The target was Type II secretion system protein N from Rhodanobacter sp. 115.

Target sequence: MGARVQGIWPMQLDADAQWQNVSVDENGRRVTLGNFHLHAQGNGGVIQLELGDDGTGPLQAAGHASLSPLSWRYTLVLKPRTNDPALRQWLAGFGKLAPDGSLQLHGSGGLARLTSRMEQ

Starting minibinder sequence: SRRFEIEGIMSGSPVAMLGFIAFLLKVLRERLEDVSEEEIRRILREAAEEARRRRGPYPFRIRFN

The predicted pose of the binder on its target:
């Protein structure tokens, strides 16, 4: 058991998961992505997620996320290892590709909408 | 409408698997206009029920319509 919780939020967490032979089908076109793993580590109410690939597949991936009850943020870098036009086209649907073919995504958000309304 | 399906084989801690699916769906919602909050809740509910039933590696399929 790799978790301790307060209410519904884990205060302690140490967990792993794997995804193998991942592929995506978009409008009838199948694109192979590869194998990925995640490590989730939570301490003091903050969960850190680390995502990576295993080096053997067509898509290189590195991601990080920080989650708390009030906010979240992430970064994700995806880069093809091959010159597969279908894979590059699929990635381009999420944003602009860098000259080396990589896609960098980031985002953040919060759960502070109640606090904001109560201040008025 | 954009049909979108992700599949593979997953294994490991249910918390980690569900956490990643939730994270993936949030990223997809930010980048794809036709991913609704209701669809996200449906996908997570189905994944959680599958995680309770299964032991060891099992196939997964996430479909957006």
């Amino acid at each position: 058991m790799g978790a301790r919780v307060q209410g519904i939020w884990p205060m302690q967490l140490d967990a792993d998961a794997q995804w193998q032979n991942v592929s995506v089908d978009e409008n009838g076109r199948r694109v192979t992505l590869g194998n990925f793993h995640l490590h989730a580590q939570g301490n003091g109410g903050v969960i850190q997620l680390e995502l990576g690939d295993d080096g053997t597949g067509p898509l290189q991936a590195a991601g990080h996320a920080s989650l708390s009850p009030l906010s979240w943020r992430y970064t994700l870098v995806l880069k093809p290892r091959t010159n597969d036009p279908a894979l590059r086209q699929w990635l381009a649907g999420f944003g602009k590709l860098a000259p080396d073919g990589s896609l960098q995504l980031h985002g953040s958000g919060g759960l502070a909408r109640l606090t904001s309304r109560m201040e008025q | 409408s954009r049909r979108f399906e992700i599949e593979g084989i997953m294994s490991g801690s249910p918390v980690a698997m569900l956490g990643f699916i939730a994270f993936l769906l949030k990223v997809l919602r930010e980048r794809l206009e036709d991913v609704s909050e209701e669809e996200i809740r449906r996908i997570l509910r189905e994944a959680a029920e599958e995680a309770r039933r299964r032991r060891g590696p099992y196939p997964f399929r996430i479909r957006f319509n």

All structures and effects on binding described here were computed, and none was tested experimentally.

The predicted grip of the F4V/E5S/R31K variant on the target loosened sharply compared with the starting design. Binder Phe4 had rested against target Val24, Glu26 and Trp90, binder Glu5 had formed a salt bridge with target Arg30, and binder Arg31 had touched target Phe94. The variant could not be placed reliably, and no single substitution could be blamed.

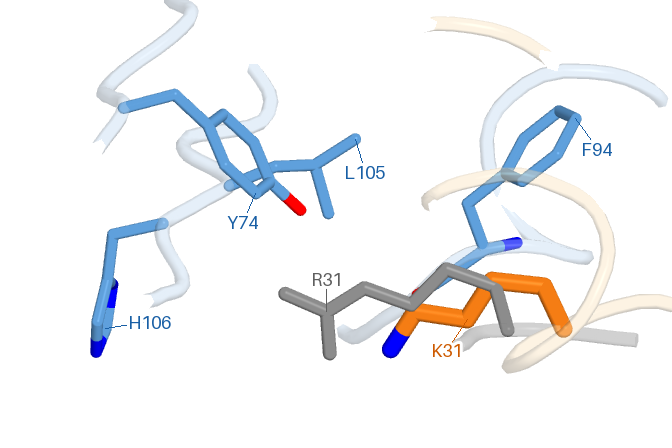
R31K near target Tyr74, Phe94, Leu105 and His106, with the old side chain gray, the new one orange and target residues blue. These views use one predicted model apiece and draw its polar contacts as dashes; the text follows the consensus of the predictions, so the two can differ.

G12A/F20W/F23H made predicted binding much weaker, leaving no dependable bound arrangement. Binder Phe20 had lain against target Trp19, Leu38 and Leu51, and binder Phe23 against target Tyr74. A bulkier ring or a more polar one may have suited this hydrophobic surface poorly, though losing the binder's flexible loop glycine could also have mattered.

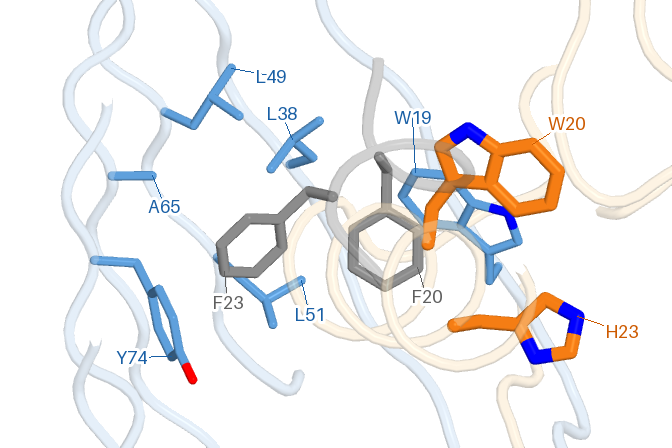
F20W and F23H laid onto the earlier design's pose, near target Trp19, Leu38, Leu51 and Tyr74.

With E7S/R31A, affinity was expected to decrease. Binder Ser7 kept the backbone hydrogen bond to target Ser23 but lacked the charge to pair with target Arg30, which also lost its bridge to binder Glu5. Binder Ala31 still touched target Phe94. Lost charge pairing was a plausible cause, although the substitutions were not separated.

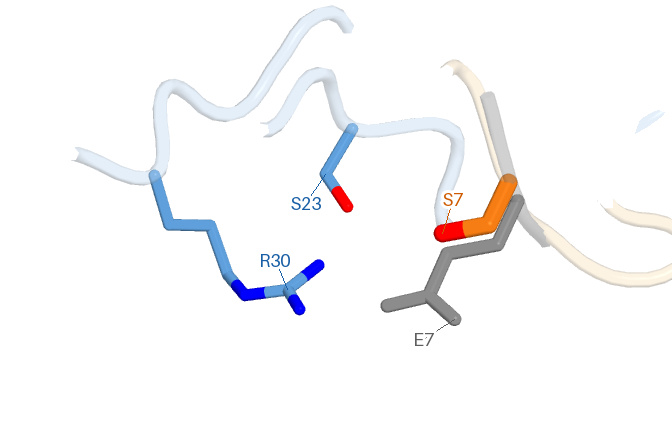
E7S beside target Ser23 and Arg30.

V15L appeared detrimental to modeled binding. Both side chains reached from the binder's first helix to target Leu13, so the larger one found no new partner. Elsewhere, binder Phe4 gained target Phe94, but binder Arg3 lost its backbone pairing with target Asn27, and binder Glu5 its salt bridge, suggesting a shift in seating.

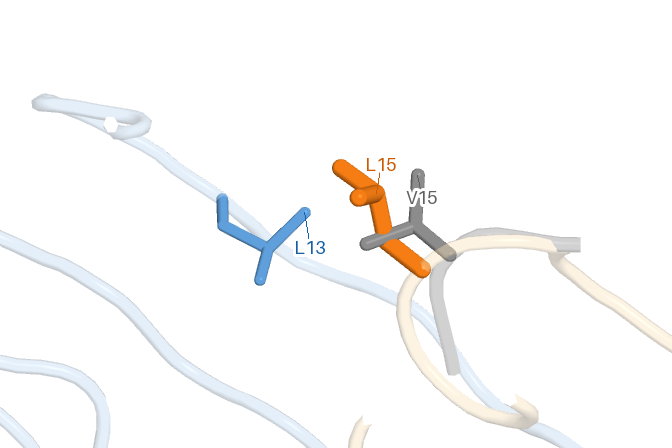
V15L beside target Leu13.

For E5H/M17Y, the computed verdict was worsened binding. Binder His5 preserved backbone pairing with target Asp25 and removed a negative charge beside it, but gave up the salt bridge to target Arg30. Binder Tyr17 touched target Trp19, as methionine had. The lost attraction may have outweighed the relieved repulsion.

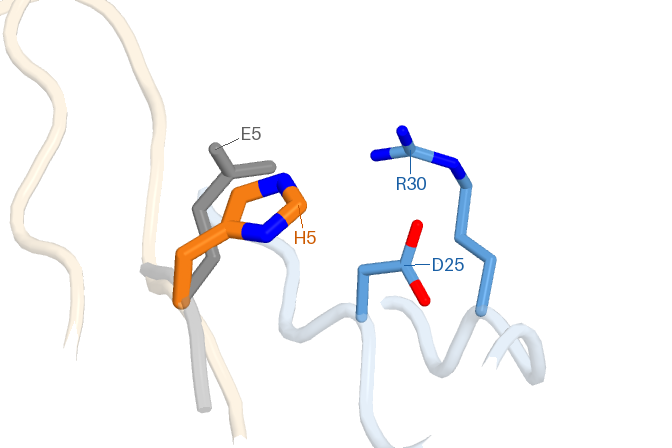
E5H beside target Asp25 and Arg30.

Computationally, the binder carrying F60T bound unfavorably compared with the working design, still the starting sequence. Thr60, on the binder's second strand, stayed against target Trp19 and added a hydrogen bond to it. That and new hydrophobic contacts elsewhere apparently did not compensate for the missing ring, or for the backbone pairing and salt bridge again lost at binder Arg3 and Glu5.

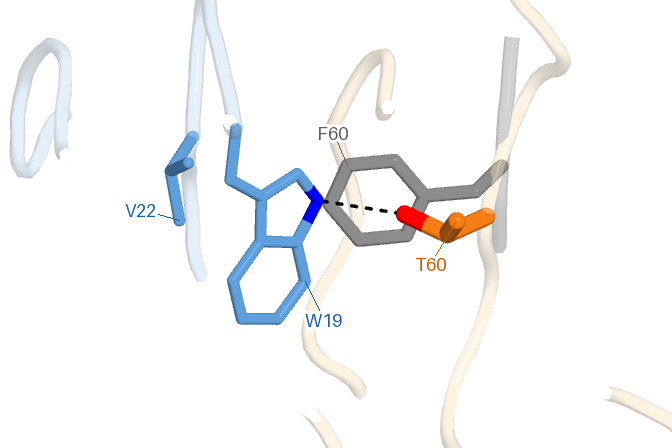
F60T beside target Trp19 and Val22.

The modeled grip of the I9S/S11E variant loosened greatly, and no convincing complex emerged. Binder Ile9 and Ser11 had paired through their backbones with target Gln20 and Gln18. Side chains can influence such bonds indirectly, and losing a strand-favoring isoleucine may have destabilized the pairing, though the added charge could also have contributed.

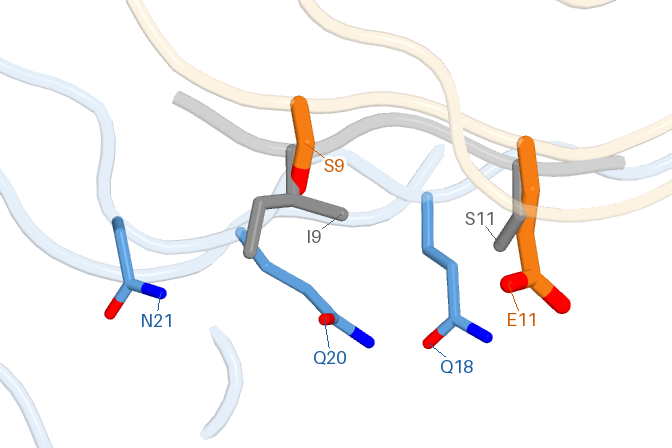
I9S and S11E beside target Gln18, Gln20 and Asn21.

G12K/F20M/V27M made predicted binding far weaker. Binder Gly12 and Val27 had only grazed the target, while binder Phe20 had sat on the hydrophobic patch around target Trp19. Without a trustworthy placement, the cause stayed unresolved. This variant and G12A/F20W/F23H both replaced the loop glycine, making it a suspect, but neither isolated it.

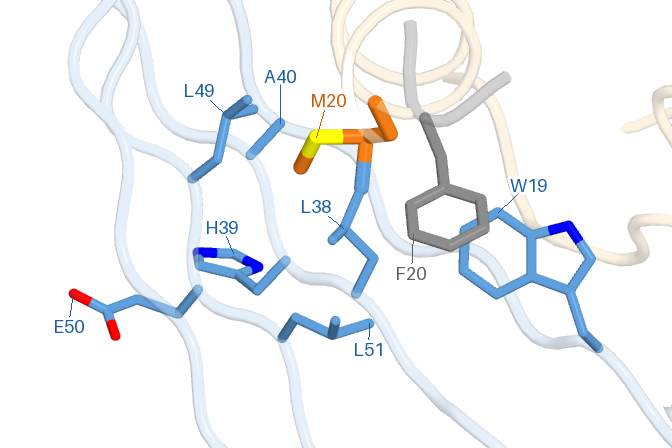
F20M near target Trp19, Leu38, Leu49 and Leu51.

With K26M/I43V, affinity was predicted to increase, and this variant became the working design. Binder Lys26 had leaned on target Trp72, whereas the methionine also reached target Ala65, Leu67 and Tyr74. Neighboring binder Phe23 gained target Leu51, Gly63 and His64. An uncharged, flexible chain probably suited this nonpolar patch better. Binder position 43 made no persistent contact, though an indirect contribution remained possible.

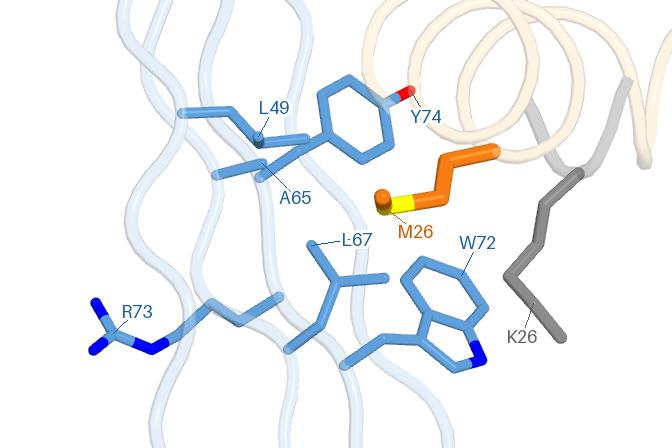
K26M among target Ala65, Leu67, Trp72 and Tyr74.

I6S/G19Q appeared highly detrimental to computed binding, with the binder's position left uncertain. Binder Ile6 had touched target Val24, and binder Gly19 had skimmed target Leu38 and Leu49. Both substitutions put polar groups beside hydrophobic side chains, where shedding water would probably have been costly.

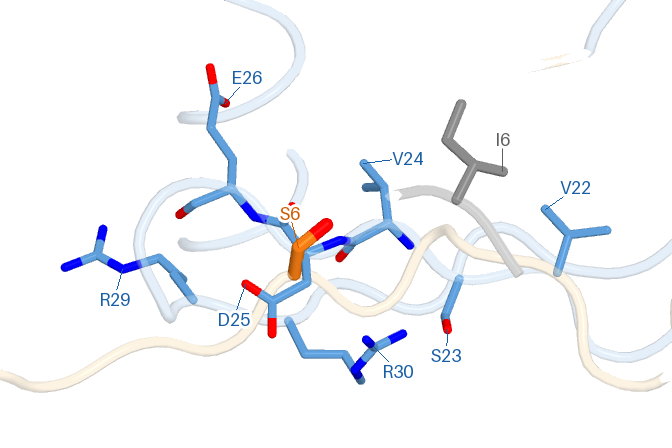
I6S laid onto the earlier design's pose, near target Val22, Ser23 and Val24.

For R41E, the predicted verdict was improved binding, and the substitution joined the working design. Arg41, on the binder's second helix, had only brushed target Met1, and the glutamate made no lasting contact. Elsewhere, binder Ile6 gained target Trp19 and Val22, while binder Ser11 lost a hydrogen bond to target Gln18. The local contacts did not explain the gain.

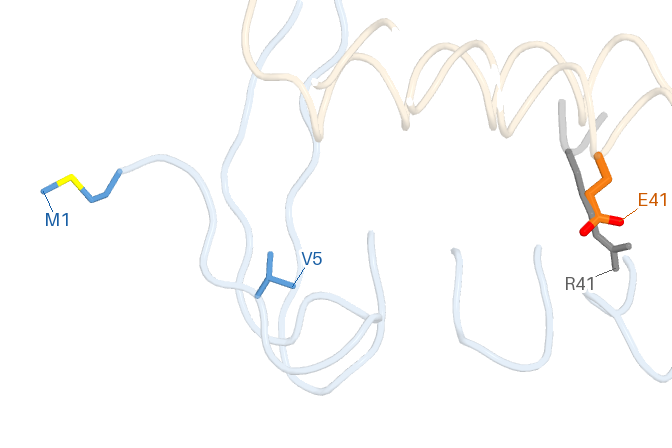
R41E near target Met1 and Val5.

Computationally, the binder carrying I6L bound comparably to the working design, and the substitution was not kept. Leu6, on the binder's first strand, retained target Trp19 and Val24 but lost target Val22. The position seemed to tolerate different branching in a hydrophobic side chain of the same size.

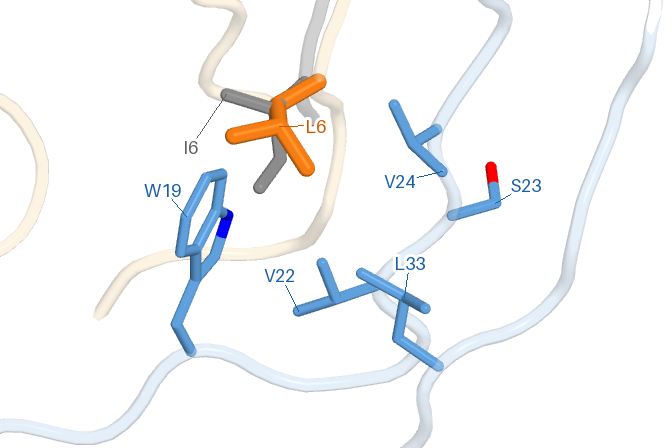
I6L near target Trp19, Val22 and Val24.

The predicted grip of the R31F variant loosened markedly. In the working design, binder Arg31 formed a salt bridge with target Glu26, donated a hydrogen bond to the backbone of target Trp90, and lay along target Gly93 and Phe94. Phenylalanine kept only target Phe94. Binder Arg2 took over the salt bridge, but apparently could not replace the whole network.

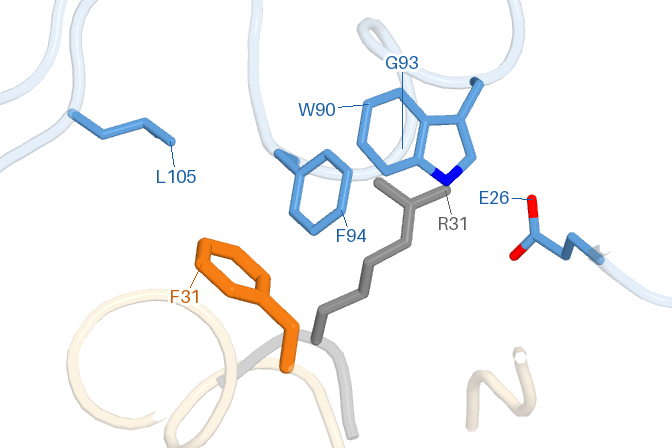
R31F near target Glu26, Trp90, Gly93 and Phe94.

E7Q made modeled binding essentially no different, so the working design kept its glutamate. Binder Gln7 held the backbone bond to target Ser23 while losing the salt bridge to target Arg30. That bridge therefore seemed dispensable here, suggesting that its loss alone had not explained the E7S/R31A result.

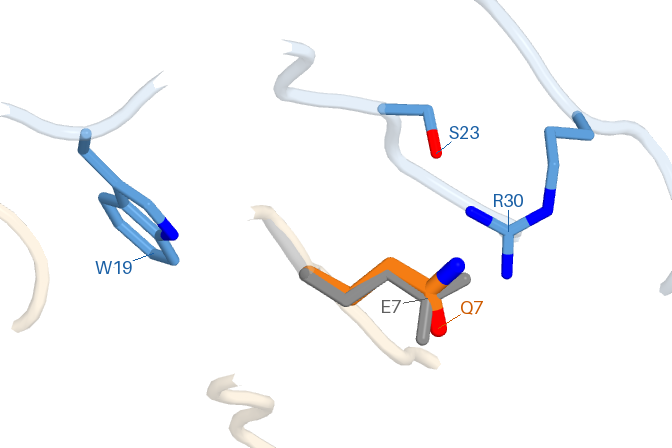
E7Q near target Trp19, Ser23 and Arg30.

With M17Q/G19L/F20V, affinity was expected to increase, and all three substitutions entered the working design. Binder Leu19 reached target Leu49 and Met118, where glycine had offered little. Binder Val20 covered less than phenylalanine but retained target Trp19 and Leu38, and binder Ile21 met target Trp19 as binder Phe60 left it. Binder Gln17, like the methionine, only grazed target Ala17. Redistributing hydrophobic bulk along the helix plausibly improved the fit, though no substitution could be credited alone.

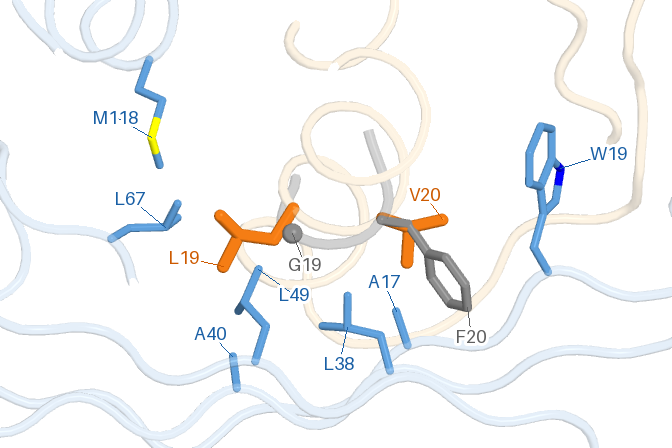
F20V and G19L near target Trp19, Leu38, Leu49 and Met118.

S13R/M26L appeared inconsequential for predicted binding and was not carried forward. Arg13, in the binder's loop, kept serine's contact with target Ala15 and backbone bond to target Asp16. Binder Leu26 retained target Trp72 and Tyr74 but lost target Leu67. Preserving the backbone pairing and contact with the aromatic rings was apparently enough.

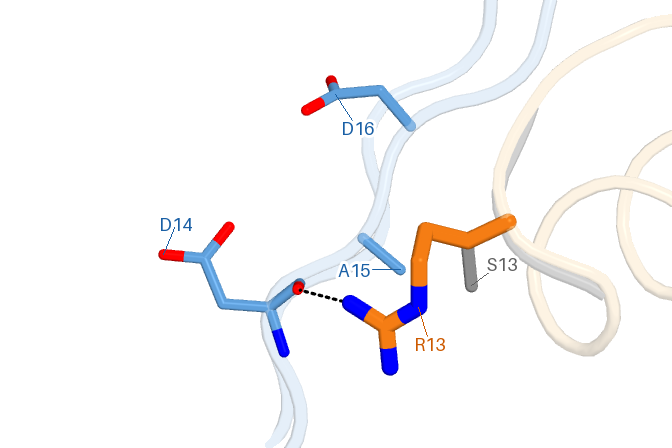
S13R beside target Asp14, Ala15 and Asp16.

The best design overall carried M17Q/G19L/F20V/K26M/R41E/I43V and was predicted to bind far better than the start, with a confidently modeled interface.

Final sequence: SRRFEIEGIMSGSPVAQLLVIAFLLMVLRERLEDVSEEEIERVLREAAEEARRRRGPYPFRIRFN

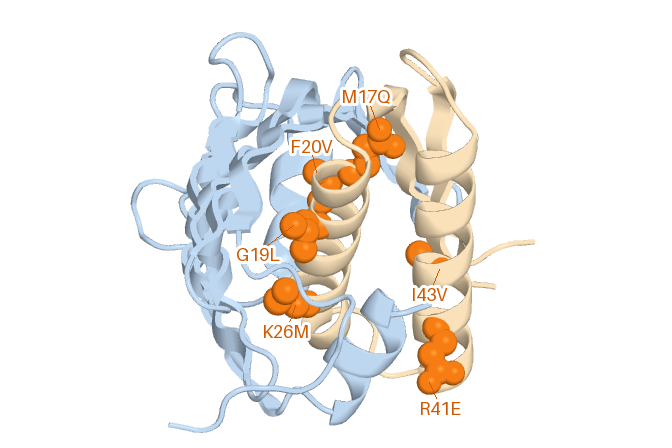
The whole final complex, with the target pale blue, the binder pale orange and side chains that differ from the start as orange spheres.

The predictions favored a binder whose first strand and adjoining loop, from Arg3 to Ser13, paired backbone to backbone with the target between Asp16 and Asn27. Binder position 6 suited isoleucine or leucine, while position 7 accepted glutamate or glutamine. Binder Phe4, Glu5, Ile9, Ser11 and Gly12 seemed prudent to keep, although each was changed only alongside other residues.

Along the binder's first helix, the predictions favored nonpolar side chains of fitting size: valine at 15 and 20, leucine at 19, phenylalanine at 23, and methionine or leucine at 26. These covered the target surface running from Leu13 across Trp19, Leu38 and Leu49 to Trp72 and Tyr74. Binder position 31 favored arginine, which could engage both target Glu26 and the backbone of target Trp90 and Gly93. Glutamate was preferred to arginine at binder position 41, for unclear reasons.

The clearest predicted liabilities were R31F and, less severely, V15L and F60T. Evidence from combined substitutions also argued against polar side chains at binder positions 6, 19 and 23, which faced the target's hydrophobic surface.